Mutations in a minibinder against a DUF4259 domain-containing protein

The target was a DUF4259 domain-containing protein from Eubacteriales.

Target sequence: MGSWGVKALESDNGLDLIFLLRTEYLPNHKKLTLGGLIGFLKEEGFLGETVSEIDFLYDNTAIALAELYSEWQKTGKLNYDDEDSNVWSAITNFSASATARKDLLRRLRSIKNQVLDEDGEREIVELWKESNHWESWDKHLDSLIELLQQE

Starting binder: SRAEARALRRETYGNFPPPPLSRAELEALFAVMLYAFRQVKSPAERREVYYEYQIKRSEAEKAR

All structures were computer models of the target–binder complex, and all outcomes were predicted from them rather than measured.

Variant 1. Gly14→Pro and Gln54→Glu left predicted affinity about the same as that of the starting binder, which remained the current lead. In the loop after the first helix, Pro14 touched target Ser131 but gave up glycine's backbone hydrogen bond to target Ser3. In the third helix, Glu54 added a hydrogen bond to target Asn13, so gains and losses may have balanced.

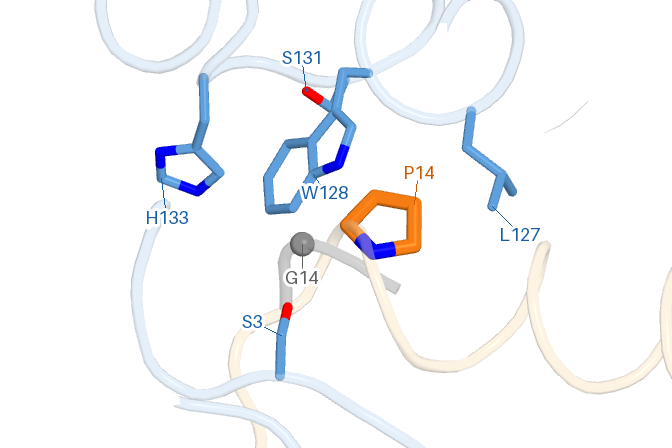
Gly14→Pro near target Ser3 and Ser131, with close-ups showing old side chains in gray, new ones in orange and target residues in blue. Each close-up shows one of several predicted models, with close polar atoms joined by dashes; only those that persist from model to model count as bonds in the text.

Variant 2. Arg9→Tyr and Phe37→His made little predicted difference, and neither was kept. Tyr9, in the first helix, still lay against target Phe56 and reached Met1, but lost arginine's salt bridge to Glu123. His37, in the second helix, traded contact with target Phe46 for hydrogen bonds to Glu44.

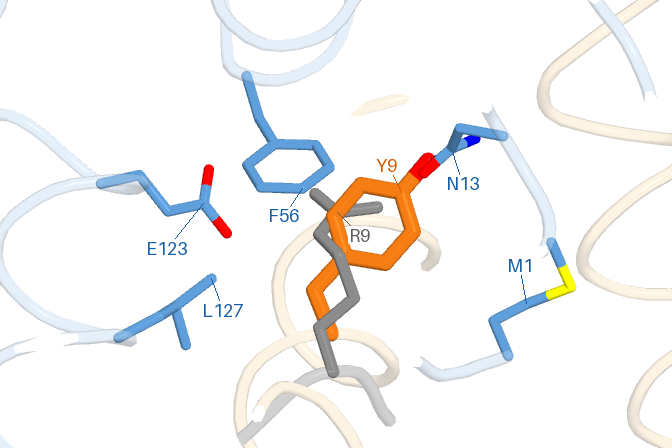
Arg9→Tyr beside target Met1, Phe56, Glu123 and Leu127.

Variant 3. With Pro17→Gln, Phe30→Asn, Arg46→Asn and Glu61→Trp, predicted affinity was lower. Phe30, in the second helix, had covered target Asp16, Phe19 and Leu20, whereas the small, polar asparagine reached only Phe19. That lost cover plausibly outweighed the new hydrogen bonds from Gln17 and Asn46 to the target backbone. Trp61 found no lasting partner.

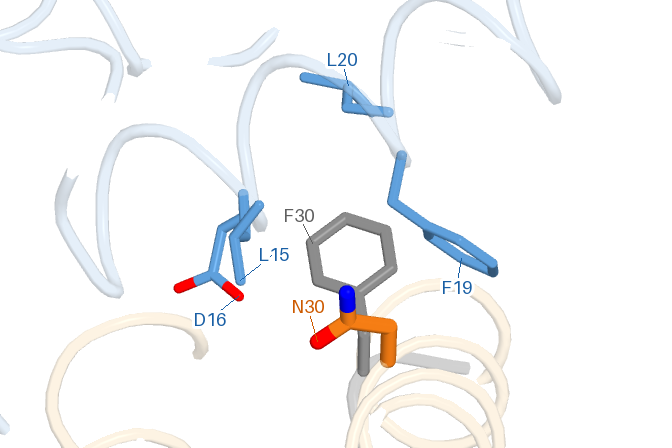
Phe30→Asn facing target Leu15, Asp16, Phe19 and Leu20.

Variant 4. Leu8→Trp and Tyr51→Lys were expected to hurt. Tyr51, in the third helix, had hydrogen-bonded to target Asp55, and lysine formed no stable replacement despite its complementary charge. Trp8 also stayed clear of the target, while binder Thr12 and Gly14 lost their hydrogen bonds to it.

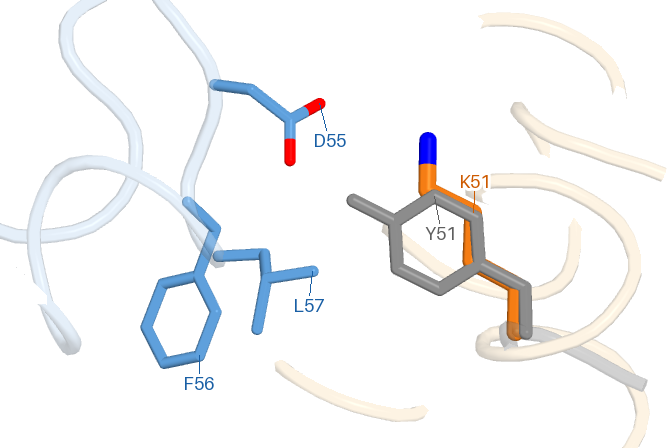
Tyr51→Lys near target Asp55, Phe56 and Leu57.

Variant 5. Arg6→Lys with Leu34→Glu lowered predicted affinity. From the first helix, Arg6 had formed salt bridges with target Asp117, Asp119, Glu121 and Glu123. Lysine, lacking arginine's broad guanidinium group, kept only the bridge to Glu121. Glu34 put a negative charge beside target Glu24, so either mutation could have been costly.

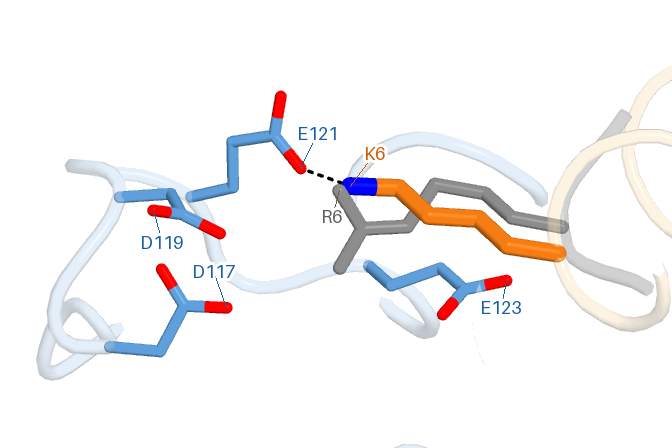
Arg6→Lys beside target Asp117, Asp119, Glu121 and Glu123.

Variant 6. Arg6→His, Gly14→Tyr, Leu26→Phe and Phe30→Pro were expected to hurt severely. The complex could not be modeled reliably, leaving the new contacts unknown. Mostly uncharged histidine would be a poor substitute for arginine among the target's acids, and proline could distort the binder's second helix, but both explanations were only inferences.

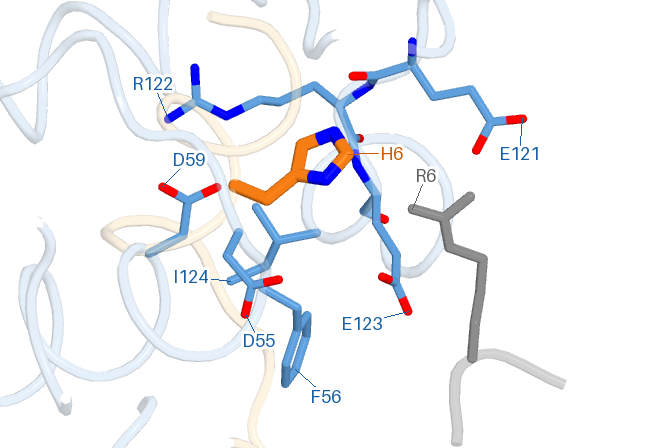
Arg6→His near target Glu121, Arg122 and Glu123, with the variant overlaid on the earlier design's pose.

Variant 7. After Phe30→His and Tyr50→Asp, predicted affinity was far lower, and no dependable binding arrangement emerged. Tyr50, in the third helix, had hydrogen-bonded to target Asn13 and Asp16 while resting against Phe46 and Leu57. Aspartate would remove that ring and bring negative charge toward target Asp16, while His30 would offer less hydrophobic cover than phenylalanine.

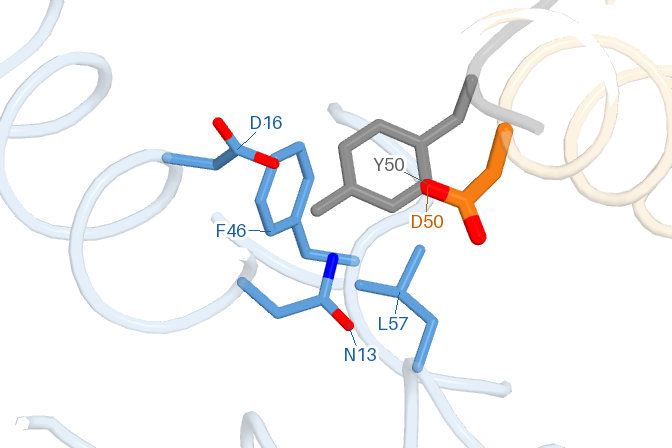
Tyr50→Asp among target Asn13, Asp16, Phe46 and Leu57.

Variant 8. Thr12→Ser and Tyr13→Gly raised predicted affinity, and both entered the current lead. Tyr13, at the start of the loop, had touched target Gly2, Ser3, Phe56, Leu127 and Trp128, yet glycine merely grazed Met1. Ser12 rested against target Met1 instead of hydrogen-bonding to it, and binder Arg9 gained a backbone hydrogen bond there. Removing the ring may have let the target's N-terminus settle differently, although the lost contacts made the gain hard to explain.

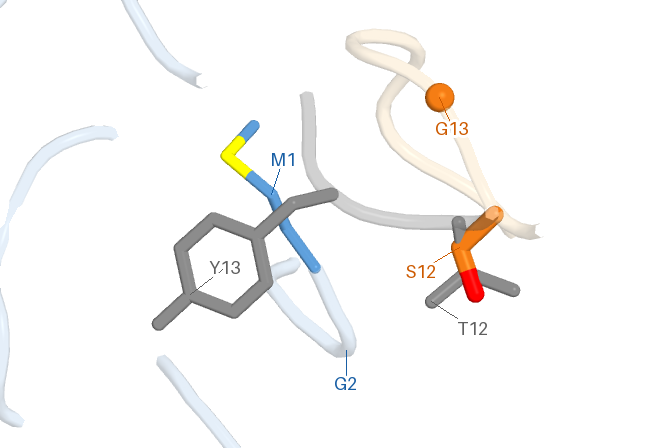
Tyr13→Gly and Thr12→Ser by target Met1 and Gly2, with the old binder overlaid on the new pose.

Variant 9. Leu8→Ala and Tyr53→His gave much higher predicted affinity, and both were carried forward. Neither residue at position 8 held a contact with the target. His53, in the third helix, hydrogen-bonded to and lay against target Asp16, just as tyrosine had. Binder Arg57 gained a hydrogen bond to target Asn13, but the contacts did not account for so large a change.

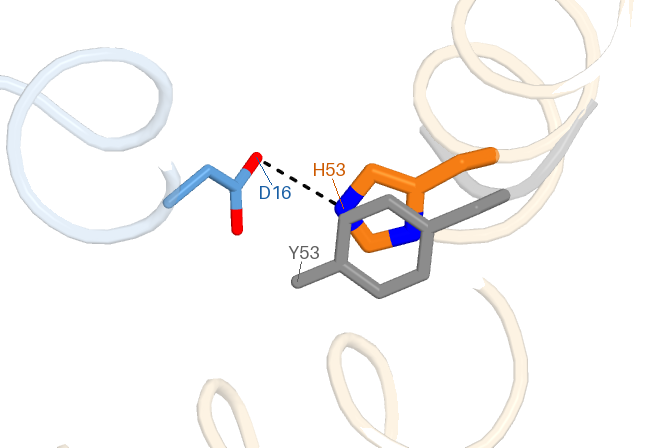
Tyr53→His next to target Asp16.

Variant 10. Ser12→Met and Pro43→Lys were predicted to weaken binding. Met12 touched target Met1 as serine had. Lys43 left target Glu43 for Gly45, a hydrogen bond to the Leu47 backbone and a salt bridge with Glu49. However, binder Arg46 and Arg47 lost packing against target Glu44 and Tyr58, suggesting that proline had helped position the start of the third helix.

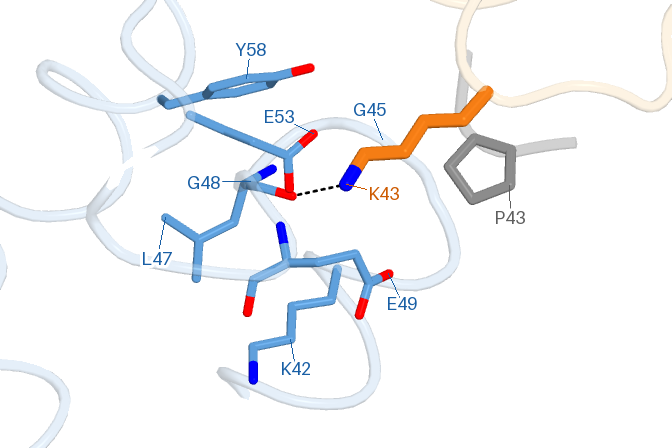
Pro43→Lys near target Gly45, Leu47 and Glu49.

Variant 11. Gly14→Pro, Arg23→Tyr, Leu26→Lys and Arg47→Gln produced no clear change in predicted affinity and were not adopted. Pro14 now nestled against target Met1, Leu127, Trp128 and Ser131. In the second helix, Tyr23 removed a positive charge near target Arg22 but lost a hydrogen bond to the Tyr80 backbone, and Lys26 paired with target Asp12. Gln47 preserved the contacts with target Tyr58. The added contacts did not explain the flat result.

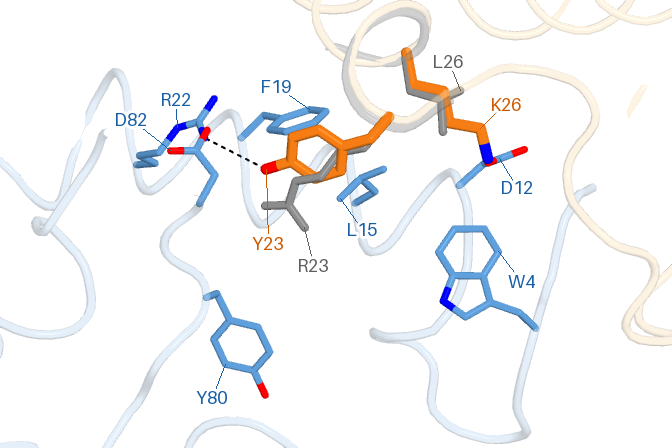
Arg23→Tyr and Leu26→Lys near target Asp12, Leu15, Phe19, Arg22 and Asp82.

Variant 12. Arg9→Gln and Phe16→Ala barely moved predicted affinity, so the current lead stood. Gln9 stayed against target Phe56 without the salt bridge to Glu123. In the loop, Ala16 gave up the ring's contacts with target Ser3, Trp4, Gly5, Val6, Trp128 and His133. These losses cost surprisingly little, suggesting that neither original side chain was essential here.

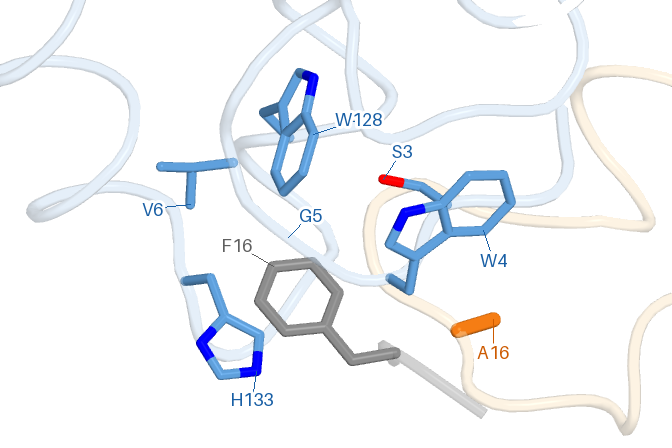
Phe16→Ala facing target Trp4, Val6, Trp128 and His133.

Variant 13. Gly14→Pro, Phe16→Leu, Pro17→Glu and Leu26→Tyr were expected to help, and all joined the current lead. Where Leu26 had only brushed the target, the larger tyrosine lay against its Trp4, Asp12, Leu15 and Phe19. Leu16 kept most of phenylalanine's packing and added a backbone hydrogen bond to target Ser3, while Glu17 stayed peripheral. Pro14 repeated its contacts from variant 11, which had brought no gain, so Tyr26 and Leu16 were plausible contributors, though neither was tested alone.

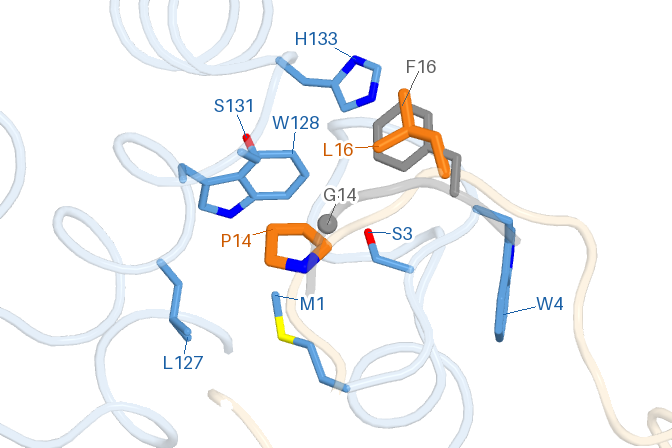
Phe16→Leu and Gly14→Pro among target Met1, Ser3, Trp4, Leu127, Trp128 and His133.

Variant 14. Predicted affinity fell with Tyr26→Glu and Gln54→Ala. Glu26 lost contact with target Trp4 and placed its negative charge near Asp12 and Asp16, where repulsion was likely. Ala54 could not keep glutamine's hydrogen bond to target Asn13, and binder Arg57 lost its own bond to that residue.

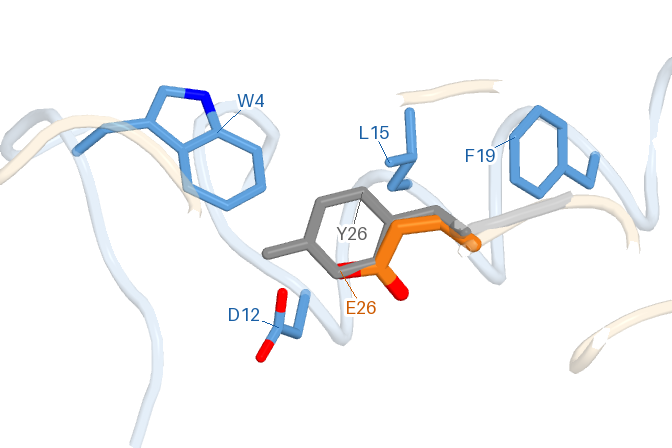
Tyr26→Glu near target Trp4, Asp12, Leu15 and Phe19.

Variant 15. Arg6→Ser, Pro14→Glu, Glu17→Leu and Glu61→Asp were expected to hurt. Ser6 replaced salt bridges to target Glu121, Glu123 and Glu126 with a hydrogen bond to Glu123. Glu14 abandoned proline's packing against target Leu127, Trp128 and Ser131. Leu17 and Asp61 made little or no contact, so positions 6 and 14 were the likelier causes.

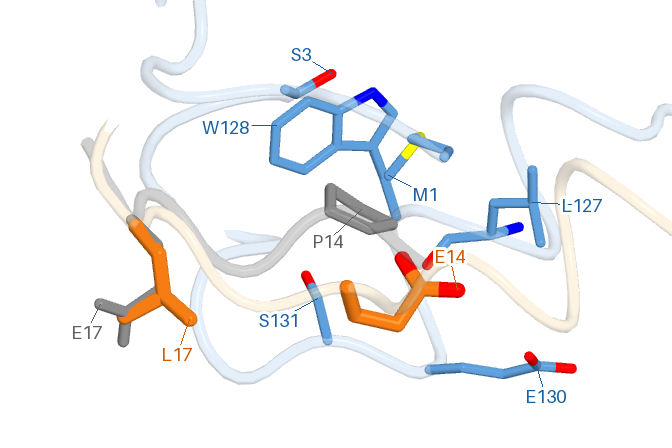
Pro14→Glu and Glu17→Leu near target Met1, Ser3, Leu127, Trp128 and Ser131.

Variant 16. With Arg23→Tyr and Phe37→Lys, predicted affinity held roughly steady, and neither was retained. Tyr23 still touched target Phe19 and Asp82, and it hydrogen-bonded to Arg22 instead of the Tyr80 backbone. Lys37 exchanged packing against target Glu44 and Phe46 for a salt bridge and hydrogen bond with Glu44, apparently an even trade.

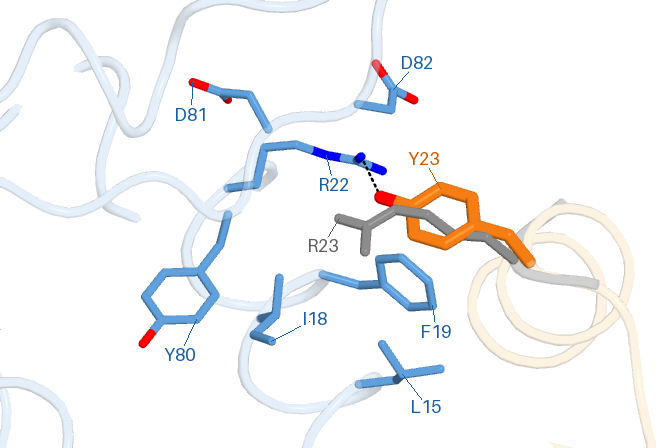
Arg23→Tyr beside target Phe19, Arg22, Tyr80 and Asp82.

Variant 17. Arg6→His, Phe30→Leu, Leu34→Ile and Arg38→Ile sharply reduced predicted affinity, and the binder's placement was too uncertain to read contacts. The mutations removed Arg6, which had paired with the target's acidic cluster, and Arg38, which had bridged target Glu24 and Glu44. Losing those charges along with the Phe30 ring may have undermined the first two helices' grip at once.

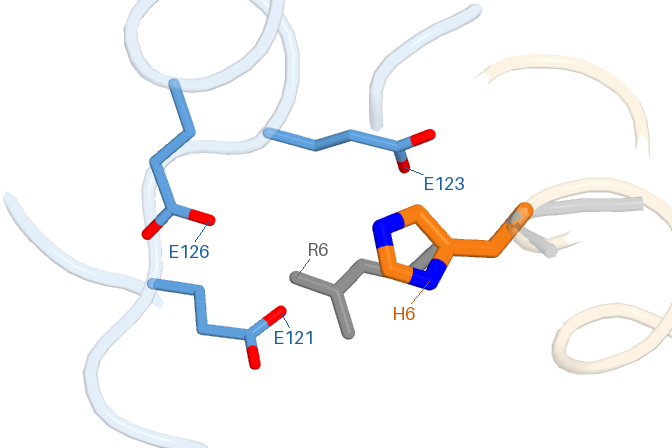
Arg6→His near target Glu121, Glu123 and Glu126.

Variant 18. Phe37→Lys and Arg46→Lys were expected neither to help nor to hurt, leaving the current lead unchanged. Both lysines formed salt bridges with target Glu44, but binder Arg38 lost its own, as though they competed for the same carboxylate. Contact with target Phe46 from position 37 and a hydrogen bond to the target Glu43 backbone from position 46 also disappeared.

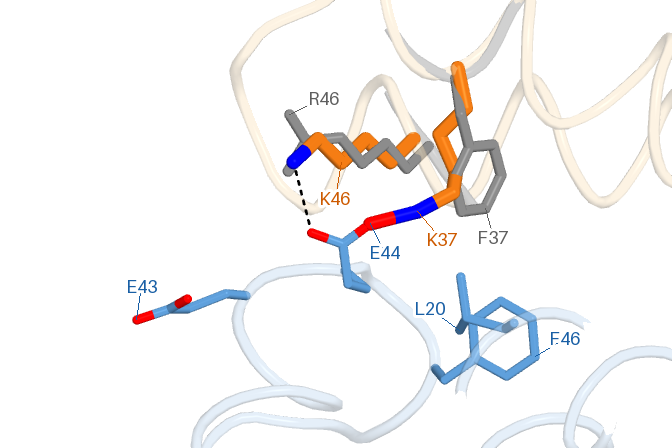
Phe37→Lys and Arg46→Lys around target Glu43, Glu44 and Phe46.

The best design overall was variant 13, with a confidently modeled interface and far higher predicted affinity than the starting binder. It carried Leu8→Ala, Thr12→Ser, Tyr13→Gly, Gly14→Pro, Phe16→Leu, Pro17→Glu, Leu26→Tyr and Tyr53→His.

Final binder: SRAEARAARRESGPNLEPPPLSRAEYEALFAVMLYAFRQVKSPAERREVYYEHQIKRSEAEKAR

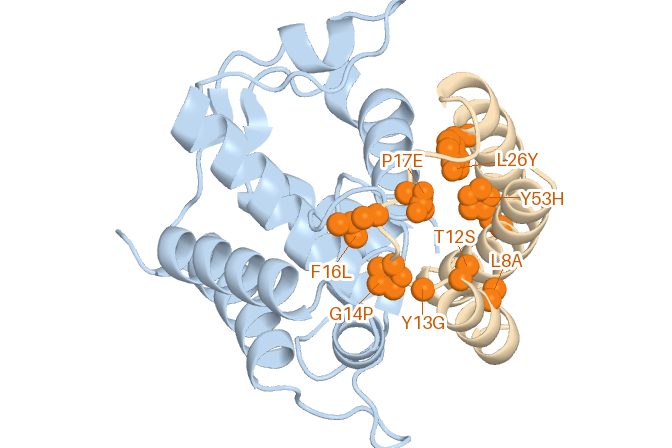
The final complex, with the target in pale blue, the binder in pale orange and side chains that differ from the start as orange spheres.

Because mutations always came in groups, each position's role was inferred. The predictions favored a binder with arginine at position 6, facing the acidic cluster around target Glu123, and aromatic rings at positions 26 and 30, covering target Trp4, Leu15, Phe19 and Leu20. Every variant that replaced Arg6 or Phe30 had lower predicted affinity. Around target Asn13 and Asp16, the favored binder residues were Tyr50, His53, Gln54 and Arg57, all able to donate hydrogen bonds. Binder Arg38 met target Glu24 and Glu44, and Tyr51 met target Asp55.

Near the target's N-terminus and Trp128, the predictions favored small binder residues at 12 and 13, followed by Pro14 and Leu16, while binder positions 9, 16, 23 and 37 tolerated some variety. They argued against acidic side chains at binder positions 26, 34 and 50, which faced the target's own acids, and against replacing the binder's helix-starting Pro43 or putting proline inside its second helix.